The surface this antibody covers is helical, with leucine, valine, alanine and aromatic side chains lying among charged glutamates and lysines. It belongs to a DNA transformation protein from Gallibacterium. All the structures and outcomes here are a model's predictions, untested by experiment.

The target sequence: MKKFTQTEINTAFISQKLTKLIGPVTVKSLFNGYGVFKNEHMFGIYQRKFFYIRATKEFAVLLLKLGATPCPYTSSSAAQYFHLPDEITQDDEKYRLYLNLSIAQVAYEKKRKKKKKQSQIRDLPNLSIKHERLLGRIGVRNVKEFKRRGPAKIFTQLKGIILIEGLGLYWKLVGALYLKHDSLLTREEKEEHLRLLNIALAQENYPQETL

The starting antibody Fv: VH: QVQLQQSDAELVKPGASVKISCKASGYGLLFSLTHWVKQKPEQGLEWIGYIALQFPFLKYNEKFKGKATLTADKSSSTAYMQLNSLTSEDSAVYFCKMIAFDYWGQGTTLTVSS VL: DIVMTQSQKFMSTSLGNRVSVTCKASQNVKNSLAWFQQKPGQSPKTLIYSGSKRESGVPDRFTGSGSGTDFTLTINNVQSEDLAEYFCQQGFGSPNTFGGGTKLEIK

The two are predicted to dock like this:
């Protein structure tokens, strides 16, 4: 015998209605109410028999003009969720349209967050918050500046402020440039970037390196 | 505030095609619908359809299917309406509008004349 | 299609008067109705949305009332700049049809 969870029982009405309009959704319990997800992104909140969809900026203004009301609960995150009026929720074509607009906005927001997160040095392969702080000491504060200076110049500048033994850190920087783990660097890549490193080292009167 | 800038007036021959643009500034087209409206002096206003920039939602007034083709370019925040097989009945002022009923472009006058 | 009827094509009034422009829908459009003003040679401008809500920057002498099938735009204390054509549009059903317009003249 299959038993339903309390979440499934408490959200059956809204889940069934949404599934008919936009296909399968998932529901997870929140501290206050339930989060409603499409394609692994939360676009709605279901609480006390009211369903709210996420809208921000000009989309939120549009929903307010259409008679939507903001979620009354005090979380700043919940203030960006809106209950649609009956004239929309009772018209399947309109409801589907605004549900899909909300889902698309959430997907866009998450994609932008992922791009912003990948623009941080700590988010590059092989690198961590420790490396981000270290590179900050030589003025490399973002991925744009990291790419502009390149691993060879960065490594050479780091030799001026910390003790570095071997090429382990250098290979981490080169891997980060190619967006791959340093263990996946080819011999050709290592040879080229060793050549670039040795040019930079010579310019600063540091000893040459070998594989 | 959103400002909608439409392309300049067009004078074309019957049988030709024309592509009218509507560029949004300030707000953008990402999560709104761009509606298109035709206005002839004695015939009033007619809704042509809408297009969403961000995803493949569009809708035509059945009267304009085959006459109008709506497209959008999200990188330039520009919606387009192409009118095909032009006749004198297509001579009108064409407006784009955005965010339901609130913002209108300045209009694009189309004159179809031989 | 939902037919929107503005029974008066022309209306004439004097400065300072009150006028009412009517719009009737062929079926229930609930509150999904907007009013527009169009001055000669200009784009339409939104006055009222959702039947009775005034758009930002619109003088309070413009009011919208009604719901369902019968809607009224009331202009109190008519000014010379109110010389325009007034349209309703329903947003309830596709296609989103317009009324035929009402031209307001100032004597």

We mark the heavy and light chains H: and L:, and target residues carry no prefix. Numbering runs sequentially along each chain, not by an antibody scheme. Each variant is built on the best design so far, the incumbent, and compared with it.

We begin with H:glycine 28 to asparagine, H:phenylalanine 55 to leucine and H:phenylalanine 101 to tyrosine. H:Phe55 rests on Leu101 and Ala104, while the other two have no steady contact. The modelled interaction gets stronger, and all three changes carry forward. H:Leu55 adds Asn100 to its neighbours, H:Tyr101 lies against Glu58, and H:Asn28 brushes that same glutamate. The fit seems closer, though no single change can take the credit.

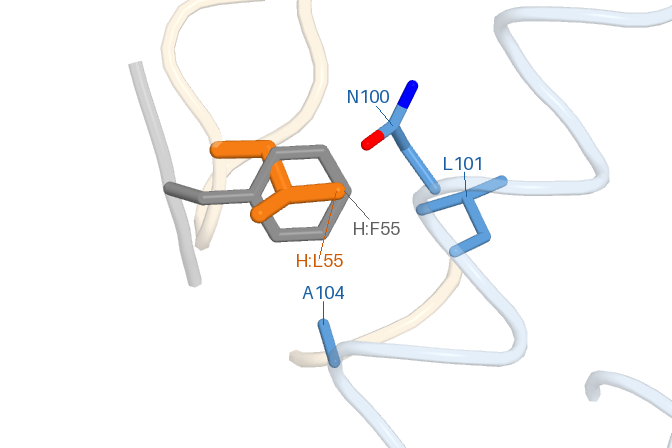
H:phenylalanine 55 to leucine beside Asn100, Leu101 and Ala104, with the old side chain gray, the new one orange and target residues blue. The close-ups each come from a single predicted structure, whose polar contacts are dashed; the text goes by what most predictions agree on, which may be fewer bonds.

Next comes H:alanine 100 to proline, in the third heavy loop, where the alanine only grazes Glu58, Val61, Leu62 and Lys65. This variant ranks higher and becomes the incumbent. Proline settles against the first three and makes a backbone hydrogen bond to Lys65, while the backbones of H:Leu30 and H:Phe31 gain bonds to Glu58. Its ring probably fills space and steadies the loop.

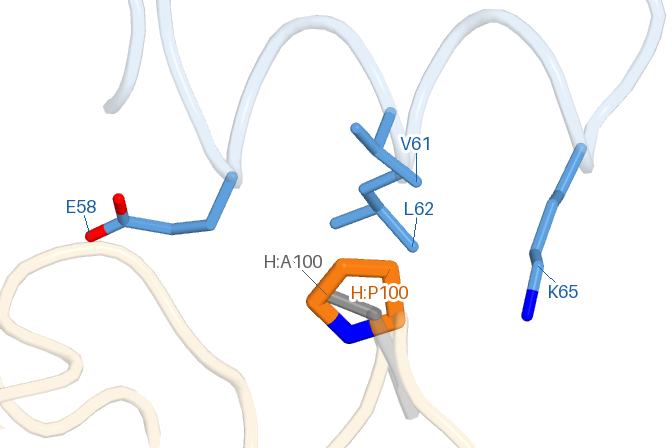
H:alanine 100 to proline, with Glu58, Val61, Leu62 and Lys65.

Now take H:glutamine 54 to phenylalanine, at a second-loop position with no steady target contact. By the model, this variant is far less likely to bind, and it is dropped. It has no reliable placement on the target, so contacts cannot tell us why.

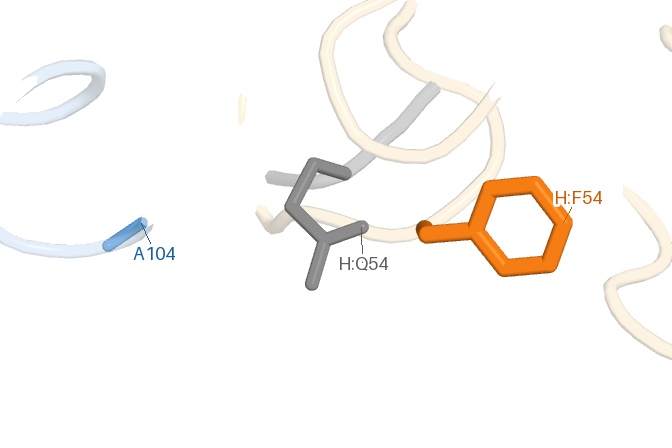
H:glutamine 54 to phenylalanine, near Ala104.

The following variant combines H:leucine 29 to glycine, H:phenylalanine 57 to leucine and L:tyrosine 49 to leucine. The originals lie against Glu58, against Leu97 and Asn100, and against Lys65, respectively. It ranks far lower, again without a trustworthy pose. Shrinking these side chains may remove too much support, but we cannot apportion the blame.

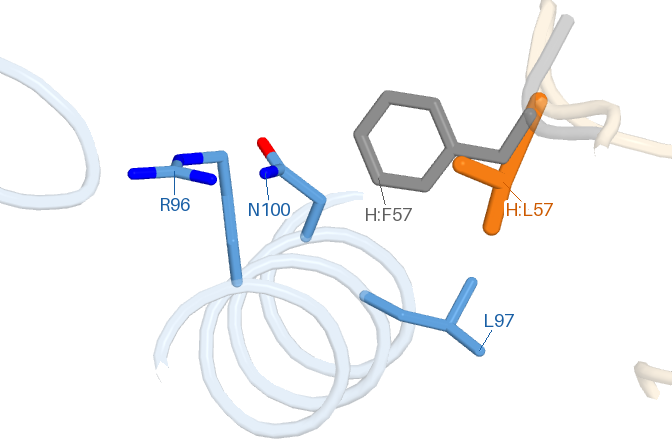
H:phenylalanine 57 to leucine, with the variant superposed on the earlier design's pose, beside Arg96, Leu97 and Asn100.

On the light chain, we have L:serine 32 to histidine and L:serine 50 to glutamine. The first serine skims Glu87, and the second hydrogen-bonds to the backbone of Lys65. The modelled interaction gets weaker, so the incumbent stays. Histidine meets Glu87, but glutamine loses the bond and merely brushes Lys65, Leu66 and Gly67. The backbone bonds from H:Leu30 and H:Phe31 to Glu58 also vanish, suggesting that the larger side chains shift the antibody.

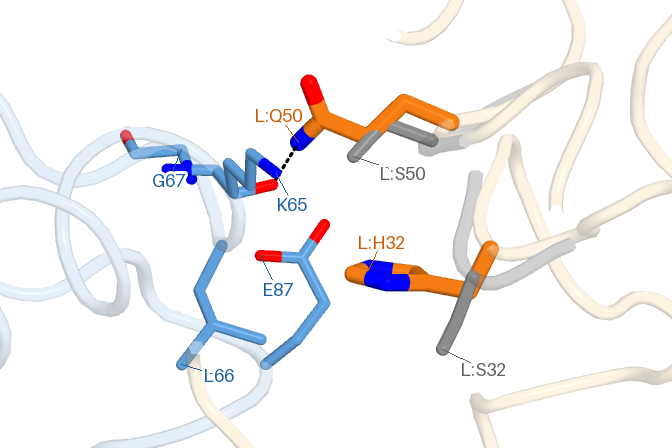
L:serine 50 to glutamine and L:serine 32 to histidine, with Lys65, Leu66, Gly67 and Glu87.

Then come H:phenylalanine 31 to tryptophan and L:serine 32 to aspartate. The phenylalanine covers Ala104, Gln105 and Tyr108 and bonds to Glu58 through its backbone, while the serine skims Glu87. The model finds this pair more likely to bind, and both carry forward. Tryptophan keeps those contacts and also presses on Glu58, so its broader ring plausibly helps span the two helices. The aspartate only grazes Lys94.

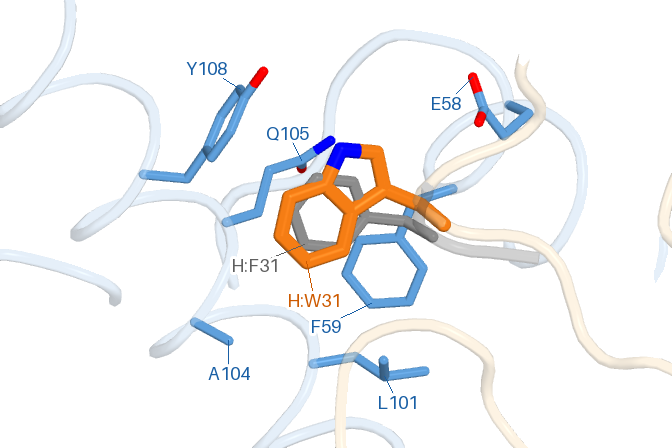
H:phenylalanine 31 to tryptophan, among Glu58, Phe59, Ala104, Gln105 and Tyr108.

Consider H:serine 32 to valine, H:tyrosine 50 to phenylalanine and H:tyrosine 101 to arginine. H:Ser32 lightly touches Glu58, H:Tyr50 sits on Leu97, and H:Tyr101 contacts Glu58 and Val61. The variant falls far below the incumbent. Valine and phenylalanine keep their predecessors' contacts, and arginine forms a salt bridge with Glu58 but leaves Val61. H:Tyr27 reaches Glu58, yet that residue loses the tryptophan's packing and the backbone bonds from H:Leu30 and H:Trp31. A new charge pair apparently cannot make up for this.

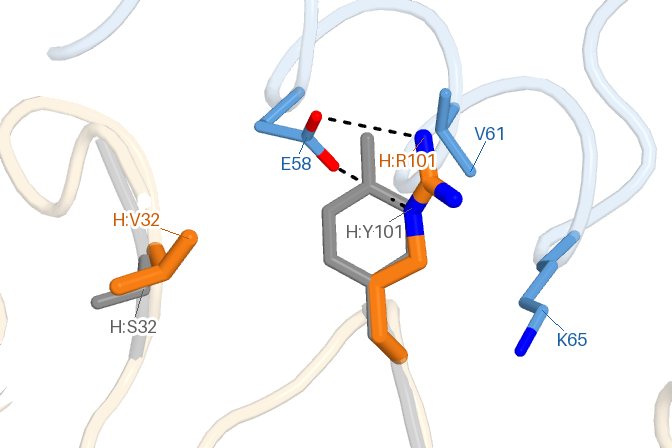
H:tyrosine 101 to arginine and H:serine 32 to valine, with Glu58, Val61 and Lys65.

Another variant pairs H:leucine 30 to isoleucine with H:tyrosine 101 to phenylalanine. The leucine leans on Tyr108 and bonds to Glu58 through its backbone, and the tyrosine contacts Glu58 and Val61. The modelled interaction gets much weaker. Isoleucine hardly reaches Tyr108, phenylalanine keeps only Val61, and both positions lose Glu58, as does H:Trp31. H:Leu33 also comes off Leu62. Either the branching near the backbone or the missing hydroxyl could be responsible.

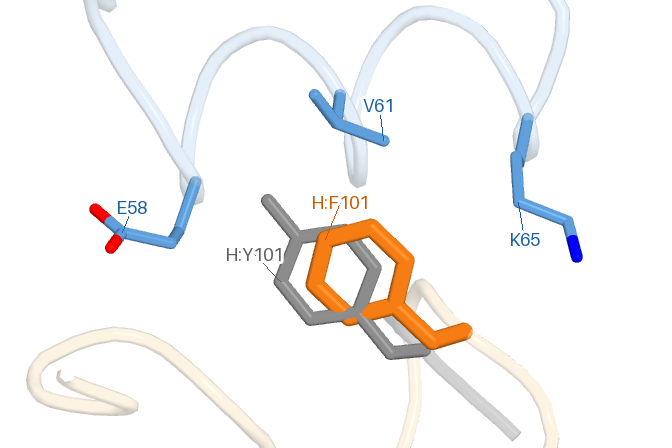
H:tyrosine 101 to phenylalanine, beside Glu58, Val61 and Lys65.

Now we combine H:tryptophan 31 to phenylalanine with L:phenylalanine 92 to tyrosine. The tryptophan spans Glu58, Ala104, Gln105 and Tyr108, while L:Phe92 just brushes Lys94. This ranks far lower. The new tyrosine contacts Glu87 and makes a backbone bond to Lys94, but H:Phe31 loses Glu58 and H:Leu33 loses Leu62. The heavy-chain losses seem to outweigh the light-chain gains.

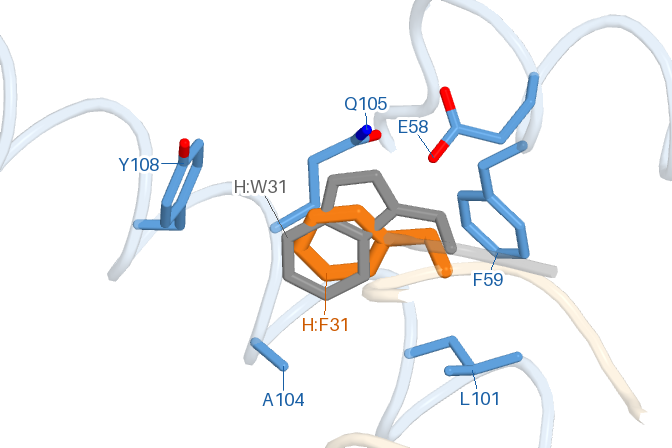
H:tryptophan 31 to phenylalanine, with Glu58, Phe59, Ala104, Gln105 and Tyr108.

We turn to H:serine 32 to asparagine with H:tyrosine 101 to methionine. Both originals touch Glu58, the serine faintly, and the tyrosine also meets Val61. Binding becomes far less likely, by the model, and no dependable pose emerges. Flexible methionine may be a poor substitute for a flat ring, but there are no contacts to confirm it.

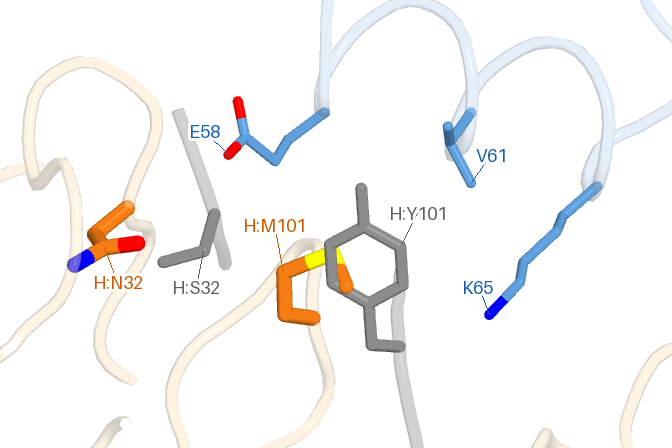
H:tyrosine 101 to methionine and H:serine 32 to asparagine, near Glu58, Val61 and Lys65.

Here is H:tryptophan 31 to phenylalanine alone, replacing the ring that stretches from Glu58 to Tyr108. The modelled interaction gets much weaker, and tryptophan stays. Phenylalanine retains the backbone bond and Ala104, Gln105 and Tyr108, but no longer presses on Glu58, and H:Leu33 leaves Leu62. With the change isolated, we can say that tryptophan itself matters, probably through its longer reach.

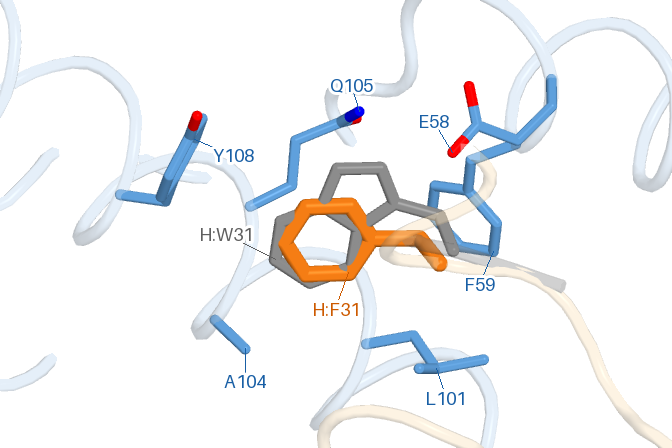
H:tryptophan 31 to phenylalanine as a single change, among Glu58, Phe59, Ala104, Gln105 and Tyr108.

H:glutamine 54 to phenylalanine comes up again, on the present incumbent, where glutamine still has no steady contact. The variant ranks higher and takes over. The ring lies on Ala104 and Tyr108, a suitably nonpolar patch. Since this change was last tried, only H:Trp31 and L:Asp32 have been added. Perhaps the tryptophan, which touches the same patch, holds a pose in which the ring fits, though the contacts do not settle this.

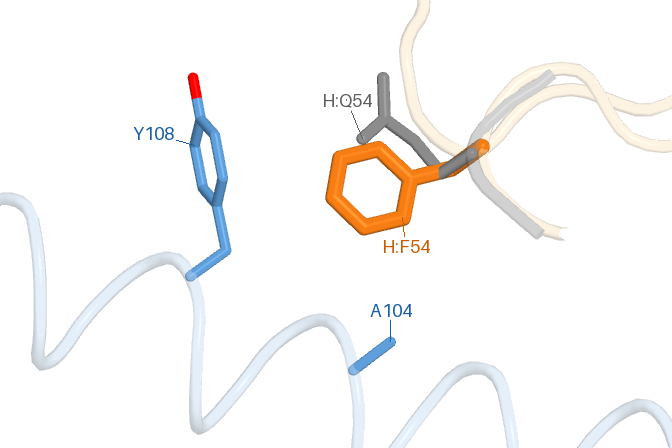
H:glutamine 54 to phenylalanine, with Ala104 and Tyr108.

At the same position we take H:phenylalanine 54 to tyrosine, adding a hydroxyl to the ring on Ala104 and Tyr108. The ranking is about unchanged, and the incumbent keeps phenylalanine. Tyrosine touches the same residues, so in this setting the ring seems to do the work.

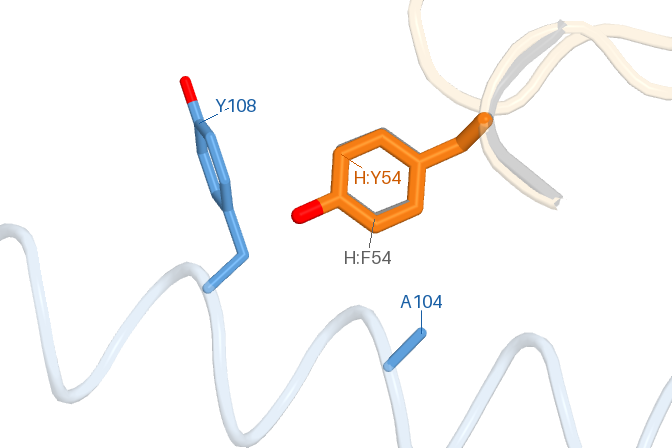
H:phenylalanine 54 to tyrosine, beside Ala104 and Tyr108.

Next are H:tryptophan 31 to phenylalanine and H:leucine 33 to isoleucine. The tryptophan now reaches Phe59 as well as its earlier partners, and the leucine rests on Leu62. The model rates this variant less likely to bind. Phenylalanine keeps Glu58 but misses Phe59, while isoleucine only skims Leu62, Leu97, Tyr98 and Leu101. Looser packing at either position could account for the drop.

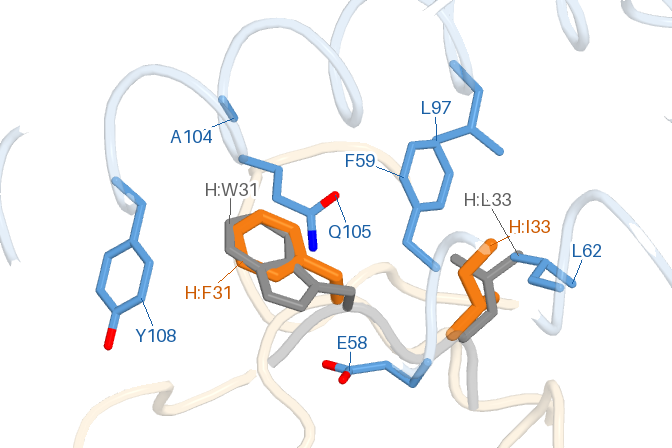
H:tryptophan 31 to phenylalanine and H:leucine 33 to isoleucine, with Glu58, Phe59, Leu62, Leu97 and Tyr108.

Take H:proline 100 to alanine, where proline nestles against Glu58, Val61 and Leu62 and makes a backbone bond to Lys65. The variant ranks far lower. Alanine keeps only a faint touch on Leu62, which supports the idea that proline supplies both bulk and loop shape.

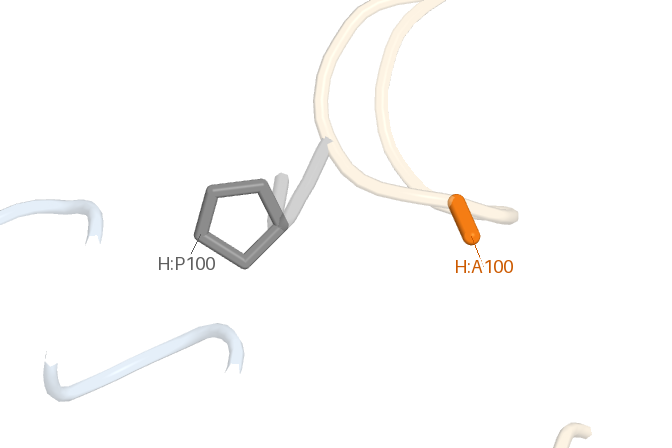
H:proline 100 to alanine, with the old binder superposed on the new pose and no target residue near enough to draw.

We also have H:tryptophan 31 to phenylalanine, H:isoleucine 99 to leucine and L:lysine 30 to arginine. The tryptophan spans both helices, the isoleucine contacts Leu62, and the lysine grazes Glu87. The modelled interaction gets weaker. Leucine keeps Leu62, arginine finds no steady partner, and L:Asp32 gains a salt bridge with Lys94. Phenylalanine again misses Phe59, a plausible cause, though not isolated here.

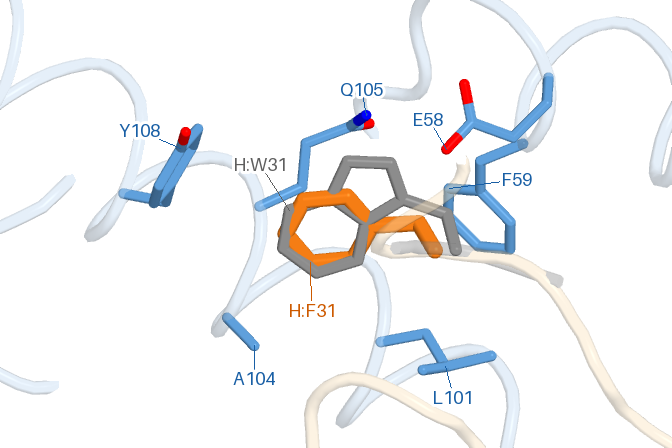
H:tryptophan 31 to phenylalanine, near Glu58, Phe59, Leu101, Ala104 and Tyr108.

The best design overall is therefore the incumbent carrying H:Asn28, H:Trp31, H:Phe54, H:Leu55, H:Pro100, H:Tyr101 and L:Asp32. It ranks far above the start, with a confidently predicted interface.

Its sequence: VH: QVQLQQSDAELVKPGASVKISCKASGYNLLWSLTHWVKQKPEQGLEWIGYIALFLPFLKYNEKFKGKATLTADKSSSTAYMQLNSLTSEDSAVYFCKMIPYDYWGQGTTLTVSS VL: DIVMTQSQKFMSTSLGNRVSVTCKASQNVKNDLAWFQQKPGQSPKTLIYSGSKRESGVPDRFTGSGSGTDFTLTINNVQSEDLAEYFCQQGFGSPNTFGGGTKLEIK

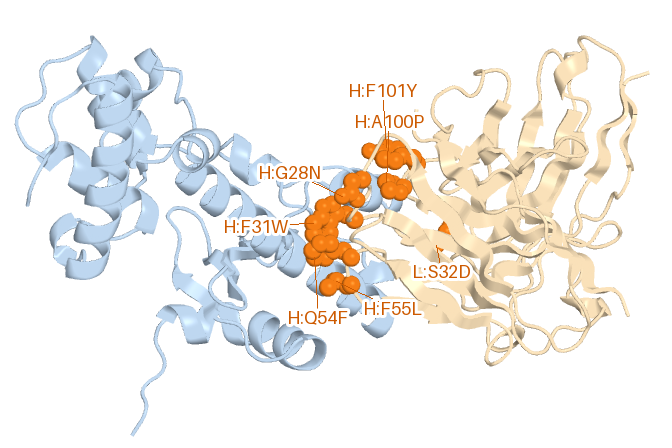
The whole final complex, with the target pale blue, the binder pale orange and side chains that differ from the start as orange spheres.

So what does this target want? The predictions most clearly favor H:Trp31, reaching from Glu58 and Phe59 across to Tyr108, and H:Pro100 against Glu58, Val61 and Leu62. With those in place, they favor phenylalanine or tyrosine at H:54, over Ala104 and Tyr108. Less certainly, because they changed only in groups, they favor H:Tyr101 and H:Leu30 at Glu58, H:Leu33 on Leu62, H:Leu55 and H:Phe57 along the helix bearing Asn100, and small L:Ser50 bonding to the backbone of Lys65. Salt bridges from H:Lys59 to Glu93 and L:Glu55 to Lys65 complete the modelled interface, though neither position was varied.

The predictions argue against shrinking H:Trp31 or H:Pro100, disturbing the backbone bonds to Glu58, and giving up close packing for a new salt bridge. They also warn against judging a change apart from its surroundings, since the same ring at H:54 ranks far lower in one design and higher in another.